# Nanobody variants against phage tail assembly chaperone G

The target is phage tail assembly chaperone G from *Clostridium cadaveris*.

Target sequence: MKITINNKEYKSVKMTRKYYKIYMEAFKQLENKEMYEDDDLDLMIKILVKLYDNNFTEDDINNELSVYEIVYNFMMLQENELLELNKKIEKAQKAFQKSKQ

Starting nanobody, numbered sequentially rather than by an antibody scheme: QVQLQQSGGGLVQAGGSLRLSCAASGRTLGIIAMGWFRQAPGKEREFVGGIFHRSGMTTYADSVRGRFTISRDDAKATVYLQMNSLKPEDTAVYYCATINRVGPLLGSSNYGIWGQGTQVTVSS

Computed backbone of the complex, before any changes:
């Protein structure tokens, strides 16, 4: 997953079980909300910094990203994992069907 | 909690078109993808297609690829299934569902919230 802050591109860490657990603990607090408050945004920002290996700071996010961009990039961390998993499953299924006689 | 209200469906002649709607309400911010499934009488529920909530990327079962299109209206929190060139074998109850965890889209057990279902009947 990639994020751009102040015209510099950063890549997220590999979503290992360790990082997925950290992400999902935060996501569970947020998933049933109708509206995100400042404390919810603070949580998203902390998780973004951690899942990008501290290559930028909370202040970088607070000063350079819109509220929309914070929420979008937080949610895309999980959505991207789902997308990549399903791309690999589809590719493997096509390869299996092609090899089947 | 998320609620899914389905609409559309009905009876159509082979070669015809229908559009199904799936409107999400409630606590929708946690949705990461939406899927469409169908179940014909005496058969297992099968995956039709899905859409990733934020990227907008779509995927389809081979049986409907090129005939069915999934789209989204973000303002209405609604996902559509446009079904063209309908065949009698498309006759089924159609369901929409949400996924909010990493998992295969084709696996119906990975979906947490389901719509009520809508009947599509394609006459020959």
């Amino acid at each position: 997953m990639k994020i751009t802050i102040n015209n510099k591109e950063y890549k997220s860490v590999k979503m290992t079980r360790k990082y997925y657990k950290i992400y999902m603990e935060a996501f569970k607090q947020l998933e049933n909300k109708e509206m995100y408050e400042d404390d919810d945004l603070d949580l998203m920002i902390k998780i973004l910094v951690k899942l990008y290996d501290n290559n930028f700071t909370e202040d970088d996010i607070n000063n350079e990203l819109s509220v929309y961009e914070i929420v979008y990039n937080f949610m895309m961390l999980q959505e991207n994992e789902l997308l990549e998993l399903n791309k690999k499953i589809e590719k493997a299924q096509k390869a299996f069907q092609k090899s089947k006689q | 909690q998320v609620q899914l209200q389905q609409s559309g469906g009905g009876l159509v002649q082979a070669g015809g078109s229908l559009r199904l709607s799936c409107a999400a309400s409630g606590r929708t911010l946690g949705i990461i993808a939406m899927g469409w499934f169908r179940q014909a009488p005496g058969k297992e529920r099968e995956f039709v297609g899905g859409i990733f909530h934020r990227s907008g990327m779509t995927t389809y079962a081979d049986s409907v690829r090129g005939r069915f299109t999934i789209s989204r209206d973000d303002a209405k929190a609604t996902v559509y299934l446009q079904m063209n060139s309908l065949k009698p074998e498309d006759t089924a109850v159609y369901y929409c569902a949400t996924i909010n965890r990493v998992g295969p889209l084709l696996g119906s057990s990975n979906y947490g919230i389901w719509g009520q279902g809508t009947q599509v009947t394609v006459s020959s």

All structures and binding effects here are computed predictions, and none has been measured.

## Step 1: methionine 57 to glutamate

This CDR2 mutation is predicted to impair binding. The binder's Met57 rests against target Leu83 and Lys87, whereas the variant cannot be placed reliably. Glutamate might pair with the lysine, but trading a hydrophobic side chain for a charge beside Leu83 probably costs more. The starting design remains the baseline.

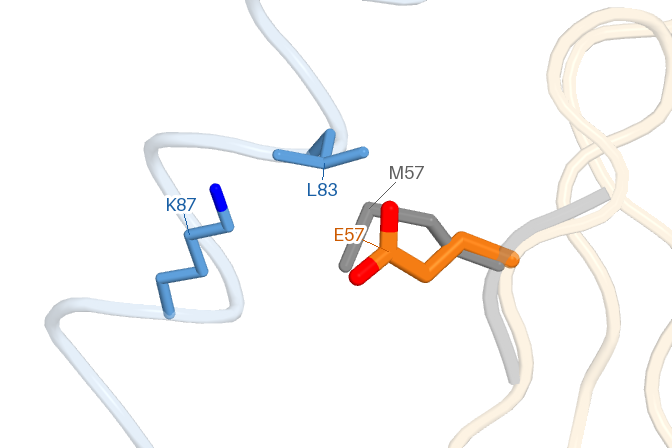
Methionine 57 (gray) to glutamate (orange), overlaid on the earlier pose, with target Leu83 and Lys87 in blue. Only one of the repeated predictions is pictured each time, with dashes for its possible hydrogen bonds; the text follows the consensus of the predictions, so the two can differ.

## Step 2: valine 102 to isoleucine

Isoleucine at this CDR3 position is expected to help. Valine touches target Tyr20 and Glu81; isoleucine keeps Tyr20 and exchanges Glu81 for Gln78 and Leu82. Its extra carbon plausibly improves hydrophobic packing between the two target helices in this design. Ile102 enters the baseline.

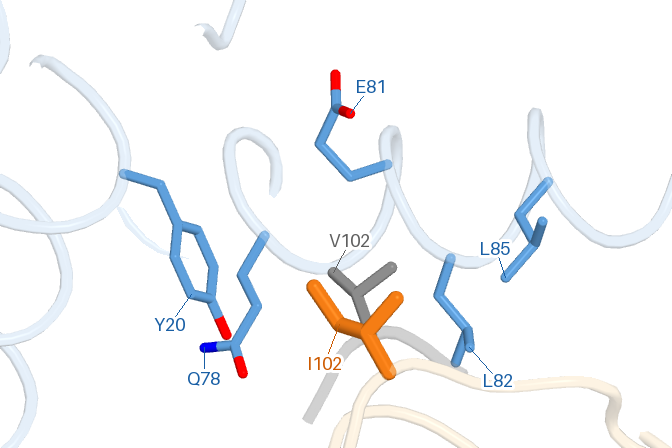
Valine 102 to isoleucine, with target Tyr20, Gln78, Glu81, Leu82 and Leu85.

## Step 3: leucine 105 to asparagine

Predicted binding suffers badly with asparagine here, so leucine stays. In CDR3, Leu105 lies against target Leu82 and Asn86 and makes a backbone hydrogen bond to Asn86. The variant has no dependable pose. Asparagine retains the same backbone groups, which points to the lost nonpolar side chain as the likely cause.

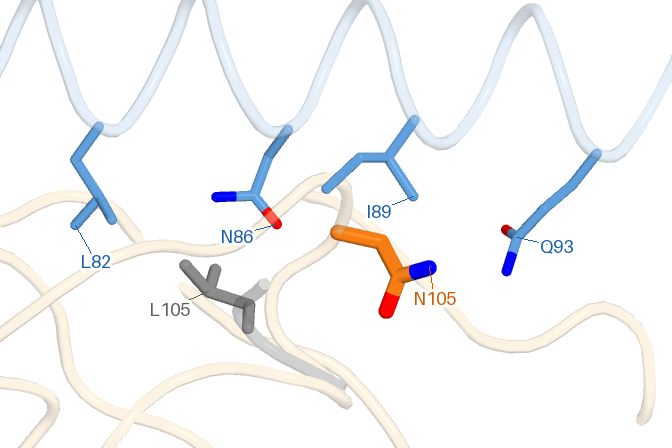
Leucine 105 to asparagine, overlaid on the earlier pose, with target Leu82, Asn86, Ile89 and Gln93.

## Step 4: histidine 53 to serine

This CDR2 mutation is expected to hurt and is dropped. The binder's His53 only grazes target Glu79, yet with serine the placement becomes uncertain. So small a contact does not explain the result.

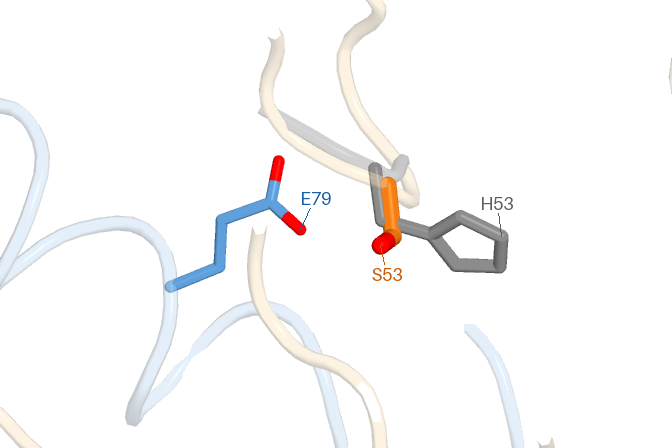
Histidine 53 to serine, beside target Glu79.

## Step 5: arginine 27 to glutamine, phenylalanine 52 to histidine, arginine 54 to leucine

Together these mutations are predicted to impair binding severely, and none is kept. In the baseline, Arg27 of CDR1 meets target Asn32 and Glu34, and Phe52 of CDR2 covers target Glu79, Leu82 and Leu83. Its neighbor Arg54 runs along target Tyr72, Met75, Met76 and Glu79, with a backbone hydrogen bond to the last.

No convincing complex emerges for the variant. A polar histidine may suit the two leucines poorly, but the three effects cannot be separated.

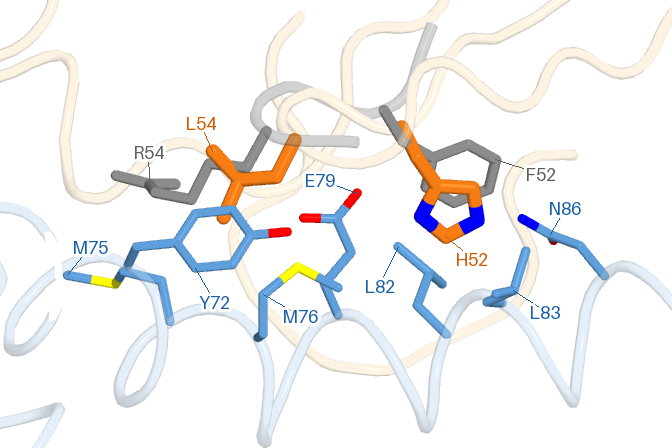
Arginine 54 to leucine and phenylalanine 52 to histidine, with target Tyr72, Met75, Met76, Glu79, Leu82 and Leu83.

## Step 6: alanine 33 to valine

Predicted binding is essentially unchanged by this CDR1 mutation. Valine makes fuller contact with target Leu82, which alanine scarcely reaches, but the binder's Ile102 loses that same partner. One contact seems simply to replace another, and the baseline keeps Ala33.

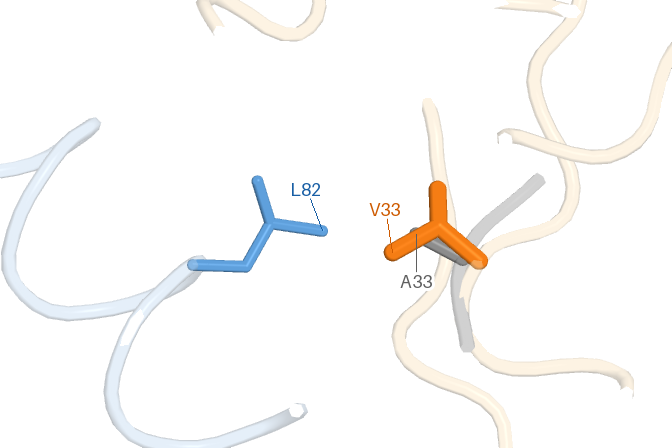
Alanine 33 to valine, beside target Leu82.

## Step 7: proline 104 to threonine

Threonine is expected to hurt considerably, so proline stays. Pro104 in CDR3 sits against target Ile89, and the variant finds no reliable binding position. Proline probably supplies both a nonpolar surface and a backbone constraint that aligns its two neighbors for hydrogen bonding to target Asn86.

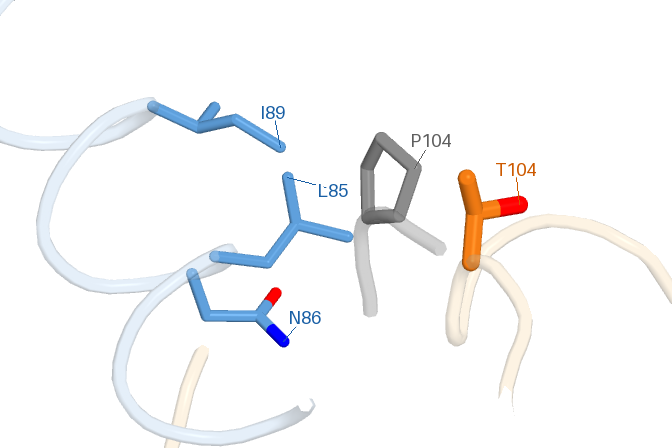
Proline 104 to threonine, with target Leu85, Asn86 and Ile89.

## Step 8: glycine 103 to arginine

This mutation is predicted to impair binding sharply and is set aside. The binder's Gly103 makes a backbone hydrogen bond to target Asn86; with arginine, the complex is too uncertain to assign contacts. CDR3 likely passes too close to the helix here to accommodate a long, charged side chain.

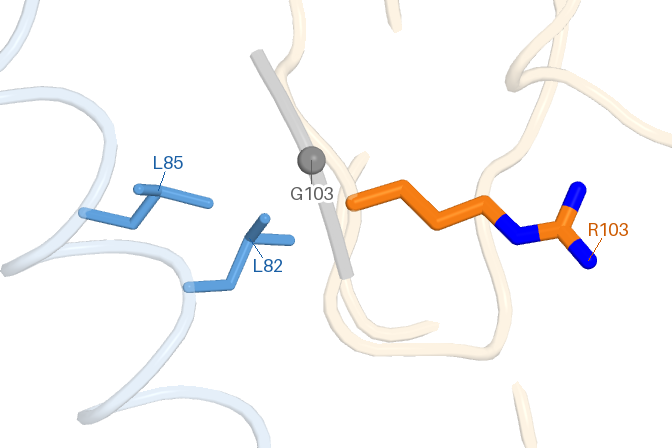
Glycine 103 to arginine, with target Leu82 and Leu85.

## Step 9: phenylalanine 52 to leucine

Leucine is predicted to improve binding and joins the baseline. It touches the same target residues as phenylalanine, Glu79, Leu82 and Leu83, so this patch apparently does not require an aromatic ring.

The surrounding contacts shift. The binder's His53 gains a backbone hydrogen bond to target Glu79, its Met57 moves from target Lys87 to Asn86, and its Ile102 reaches target Glu81. Meanwhile, binder Ser55 loses a hydrogen bond to Glu79 and binder Leu105 loses contact with Leu82. The benefit may lie in this overall resettling.

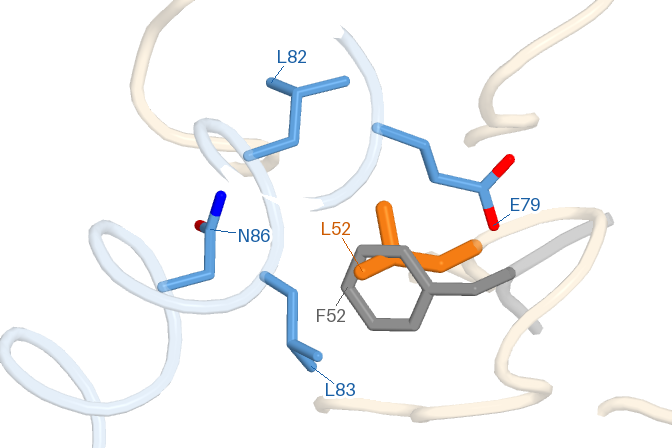
Phenylalanine 52 to leucine, with target Glu79, Leu82, Leu83 and Asn86.

## Step 10: glycine 26 to asparagine, arginine 54 to histidine, threonine 59 to histidine

This combination is expected to hurt greatly, and the baseline stands. Gly26 in CDR1 only brushes target Glu34, while Thr59 in CDR2 hydrogen-bonds to target Glu90. The binder's Arg54 now has a salt bridge to target Glu79 alongside its other contacts. The variant cannot be positioned with confidence. Disrupting the bonds to both glutamates is a plausible cause, though no mutation is tested alone.

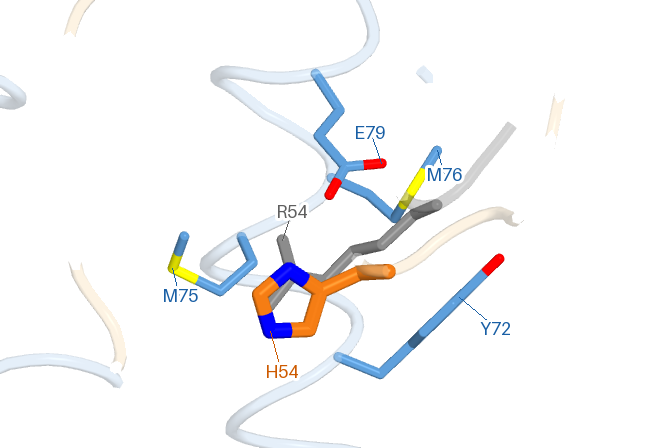
Arginine 54 to histidine, with target Tyr72, Met75, Met76 and Glu79.

## Step 11: leucine 52 to lysine, threonine 59 to arginine, leucine 106 to isoleucine

Binding is predicted to be heavily impaired, and these mutations are discarded. The variant's pose is unresolved, but the baseline offers clues. Lysine would put a charge against target Leu82 and Leu83, and arginine would replace the threonine that bonds to target Glu90. Leu106 in CDR3 only skims target Ile89 and Gln93. The lysine is a reasonable suspect, but its role is unproven.

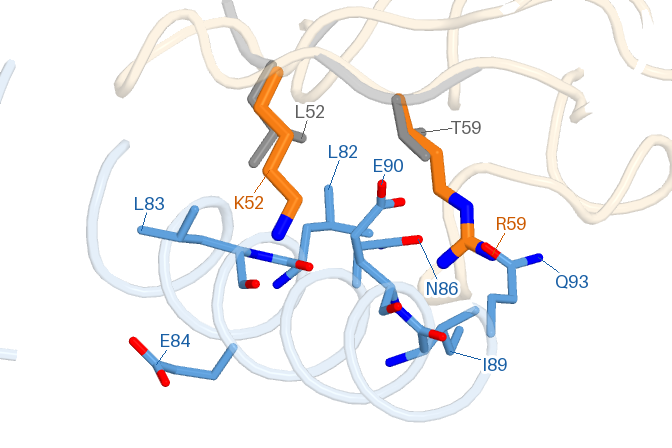
Leucine 52 to lysine and threonine 59 to arginine, overlaid on the earlier pose, with target Leu82, Leu83, Asn86 and Glu90.

## Step 12: isoleucine 32 to leucine, leucine 52 to tyrosine, isoleucine 102 to valine

As a group, these mutations are expected to help, and all three carry forward. In CDR1, Leu32 keeps isoleucine's contacts with target Gln78 and Leu82 and adds Glu79. The binder's Tyr52 covers the same patch as leucine. Its restored Val102 retains target Tyr20, Glu81 and Leu82 and trades Gln78 for Leu85.

Elsewhere, binder Leu29 and Arg101 reach target Met75 and Met24, respectively. Binder Ser55 regains its hydrogen bond to Glu79 as His53 loses its own, and binder Met57 leaves target Asn86. Because isoleucine is favored in step 2, valine may be either a better fit with these neighbors or a cost they offset.

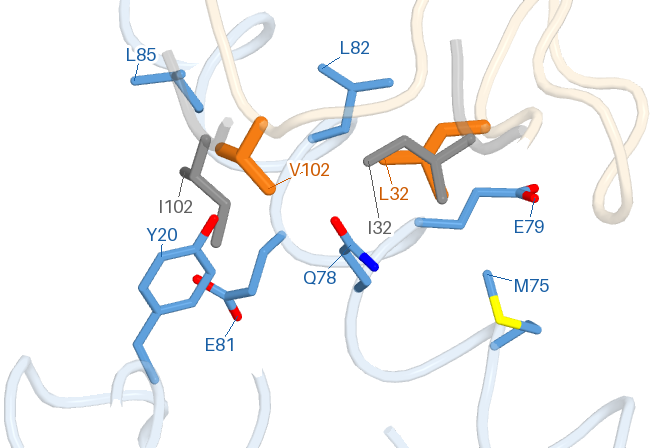
Isoleucine 102 to valine and isoleucine 32 to leucine, with target Tyr20, Gln78, Glu79, Glu81, Leu82 and Leu85.

## Step 13: asparagine 100 to glycine, arginine 101 to serine, leucine 105 to phenylalanine

These CDR3 mutations are predicted to impair binding markedly and are not retained. The binder's Asn100 lightly touches target Phe27, Glu31 and Gln78. Its Arg101 contacts target Met24 and forms a salt bridge with Glu31, while its Leu105 again lies against both Leu82 and Asn86. The variant yields no trustworthy pose. A looser loop, a missing charge and a bulky ring could each contribute.

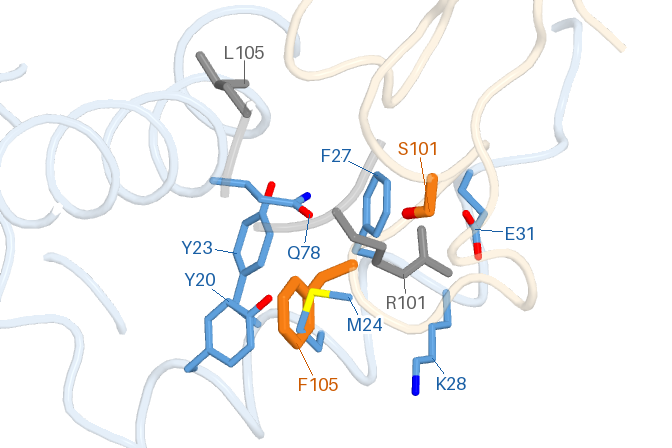
Arginine 101 to serine and leucine 105 to phenylalanine, overlaid on the earlier pose, with target Tyr20, Met24, Phe27, Glu31 and Gln78.

## Step 14: arginine 54 to tyrosine, glycine 103 to alanine

Predicted binding improves with this pair, which becomes the baseline. The binder's Tyr54 gives up the salt bridge but keeps the contacts with target Tyr72, Met75, Met76 and Glu79, including the backbone hydrogen bond. That suggests this patch needs broad coverage more than positive charge. Binder Ala103 preserves the backbone bond to target Asn86, so a methyl group appears to fit.

Binder Gly30 and His53 gain backbone hydrogen bonds to target Glu31 and Glu79, respectively, and binder Ser55 meets target Met76. Binder Leu29 and Ile99 lose their respective contacts with target Tyr36 and Leu82. Neither mutation can be credited alone.

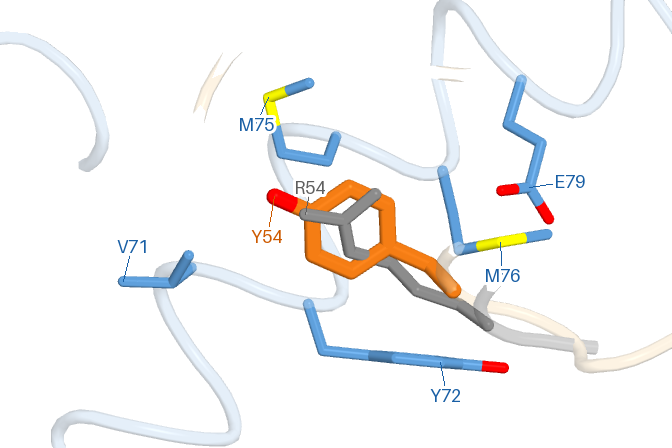
Arginine 54 to tyrosine, with target Val71, Tyr72, Met75, Met76 and Glu79.

## Step 15: glycine 30 to proline

Proline in CDR1 is expected to hurt, so glycine remains. The ring touches target Phe27, Glu31 and Met75, but glycine's backbone-to-backbone hydrogen bond with Glu31 disappears. Binder Leu29 also loses target Leu30 and Met75, binder Asn100 loses a hydrogen bond to Glu31, and framework Arg65 approaches the like-charged target Lys94. The added bulk seems to displace more useful contacts than it creates.

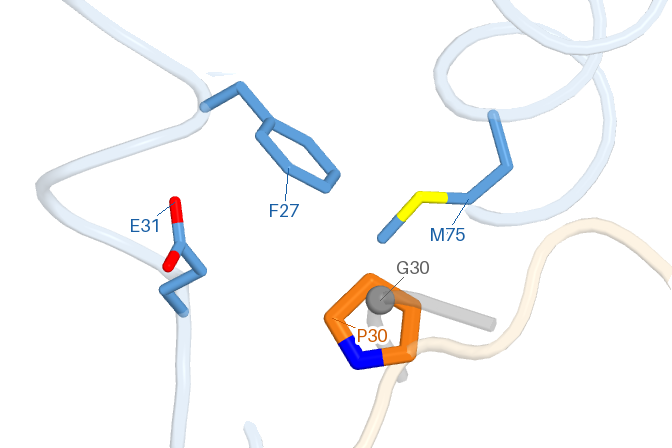
Glycine 30 to proline, with target Phe27, Glu31 and Met75.

## Step 16: glycine 30 to valine, arginine 101 to methionine

This pair is predicted to impair binding strongly, leaving the baseline unchanged. Valine meets the same target residues as proline, with the same losses at binder positions 29, 30 and 100. Methionine gives up arginine's contact with target Met24 and its salt bridge to Glu31, and only just reaches Leu82. That additional loss may explain the larger penalty, although valine is not tested alone.

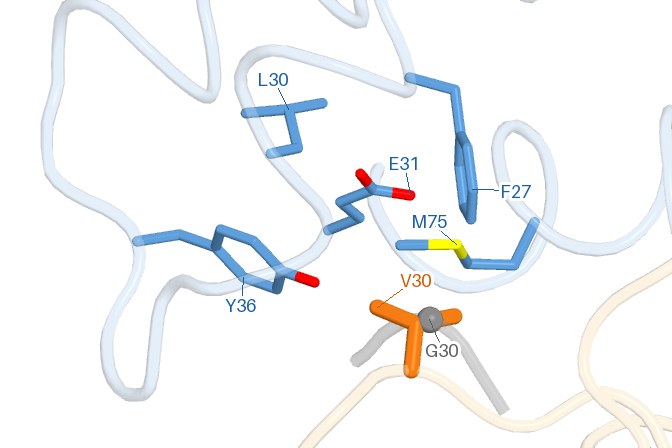
Glycine 30 to valine, with target Phe27, Leu30, Glu31, Tyr36 and Met75.

## Step 17: arginine 27 to glutamate, leucine 105 to valine

The two mutations are expected to hurt substantially, and neither is adopted. Binder Arg27 has only marginal contact with target Lys33 and Glu34. Glutamate lies against both and Asn32, bringing its negative charge near that of Glu34. Binder Val105 keeps leucine's partners and backbone bond, though the shorter side chain may fill the space less well.

Binder Leu29 shifts from target Leu30 and Met75 to Tyr36, and binder Gly30 loses its bond to target Glu31. Repulsion may be dislodging CDR1, but either mutation could contribute.

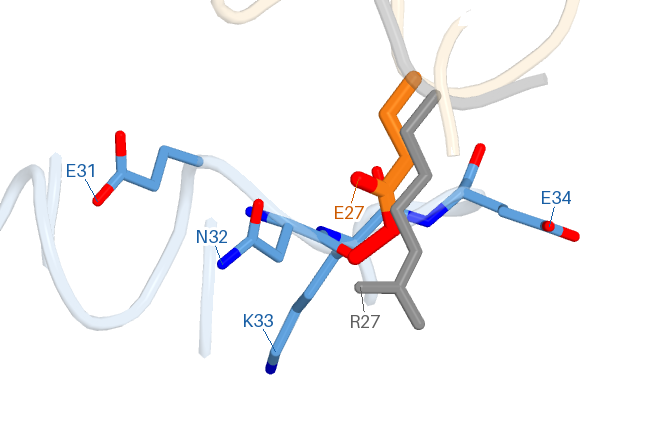
Arginine 27 to glutamate, with target Glu31, Asn32, Lys33 and Glu34.

## The final design and what the predictions favor

The step 14 design ranks highest and is predicted to bind far better than the start. Its net mutations are isoleucine 32 to leucine, phenylalanine 52 to tyrosine, arginine 54 to tyrosine and glycine 103 to alanine.

Final sequence: QVQLQQSGGGLVQAGGSLRLSCAASGRTLGILAMGWFRQAPGKEREFVGGIYHYSGMTTYADSVRGRFTISRDDAKATVYLQMNSLKPEDTAVYYCATINRVAPLLGSSNYGIWGQGTQVTVSS

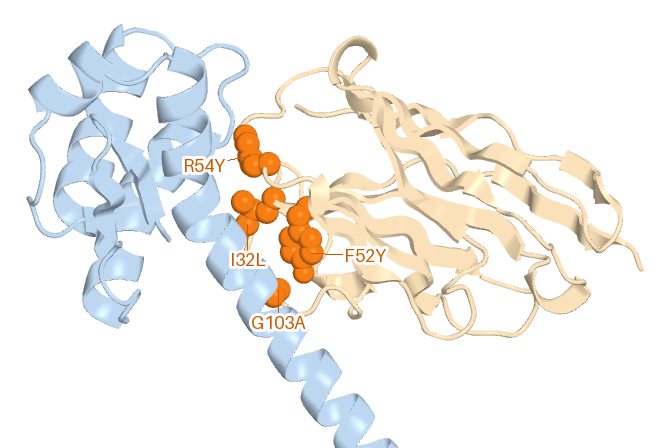
The final complex, with the target pale blue, the binder pale orange and side chains that differ from the start as orange spheres.

The predictions favor nonpolar coverage of the target helix from Tyr72 to Ile89, anchored by backbone hydrogen bonds to Glu79 and Asn86. In the binder's CDR2, that means leucine or tyrosine at 52, a broad side chain such as tyrosine at 54, and retention of His53 and Met57. In CDR3, they favor valine or isoleucine at 102, a small residue at 103, proline at 104 and leucine at 105.

Binder Leu29 and Leu32 extend the hydrophobic surface, while Gly30, Asn100 and Arg101 converge on target Glu31. Framework Arg65 pairs with target Glu90, though its contribution is untested.

The predictions disfavor bulk at binder positions 30 and 103, an acid at 57, and polar replacements at 104 and 105. Less certainly, since the evidence comes from combined mutations, they also argue against a charge at 52, an acid at 27 and removal of the positive charge at 101.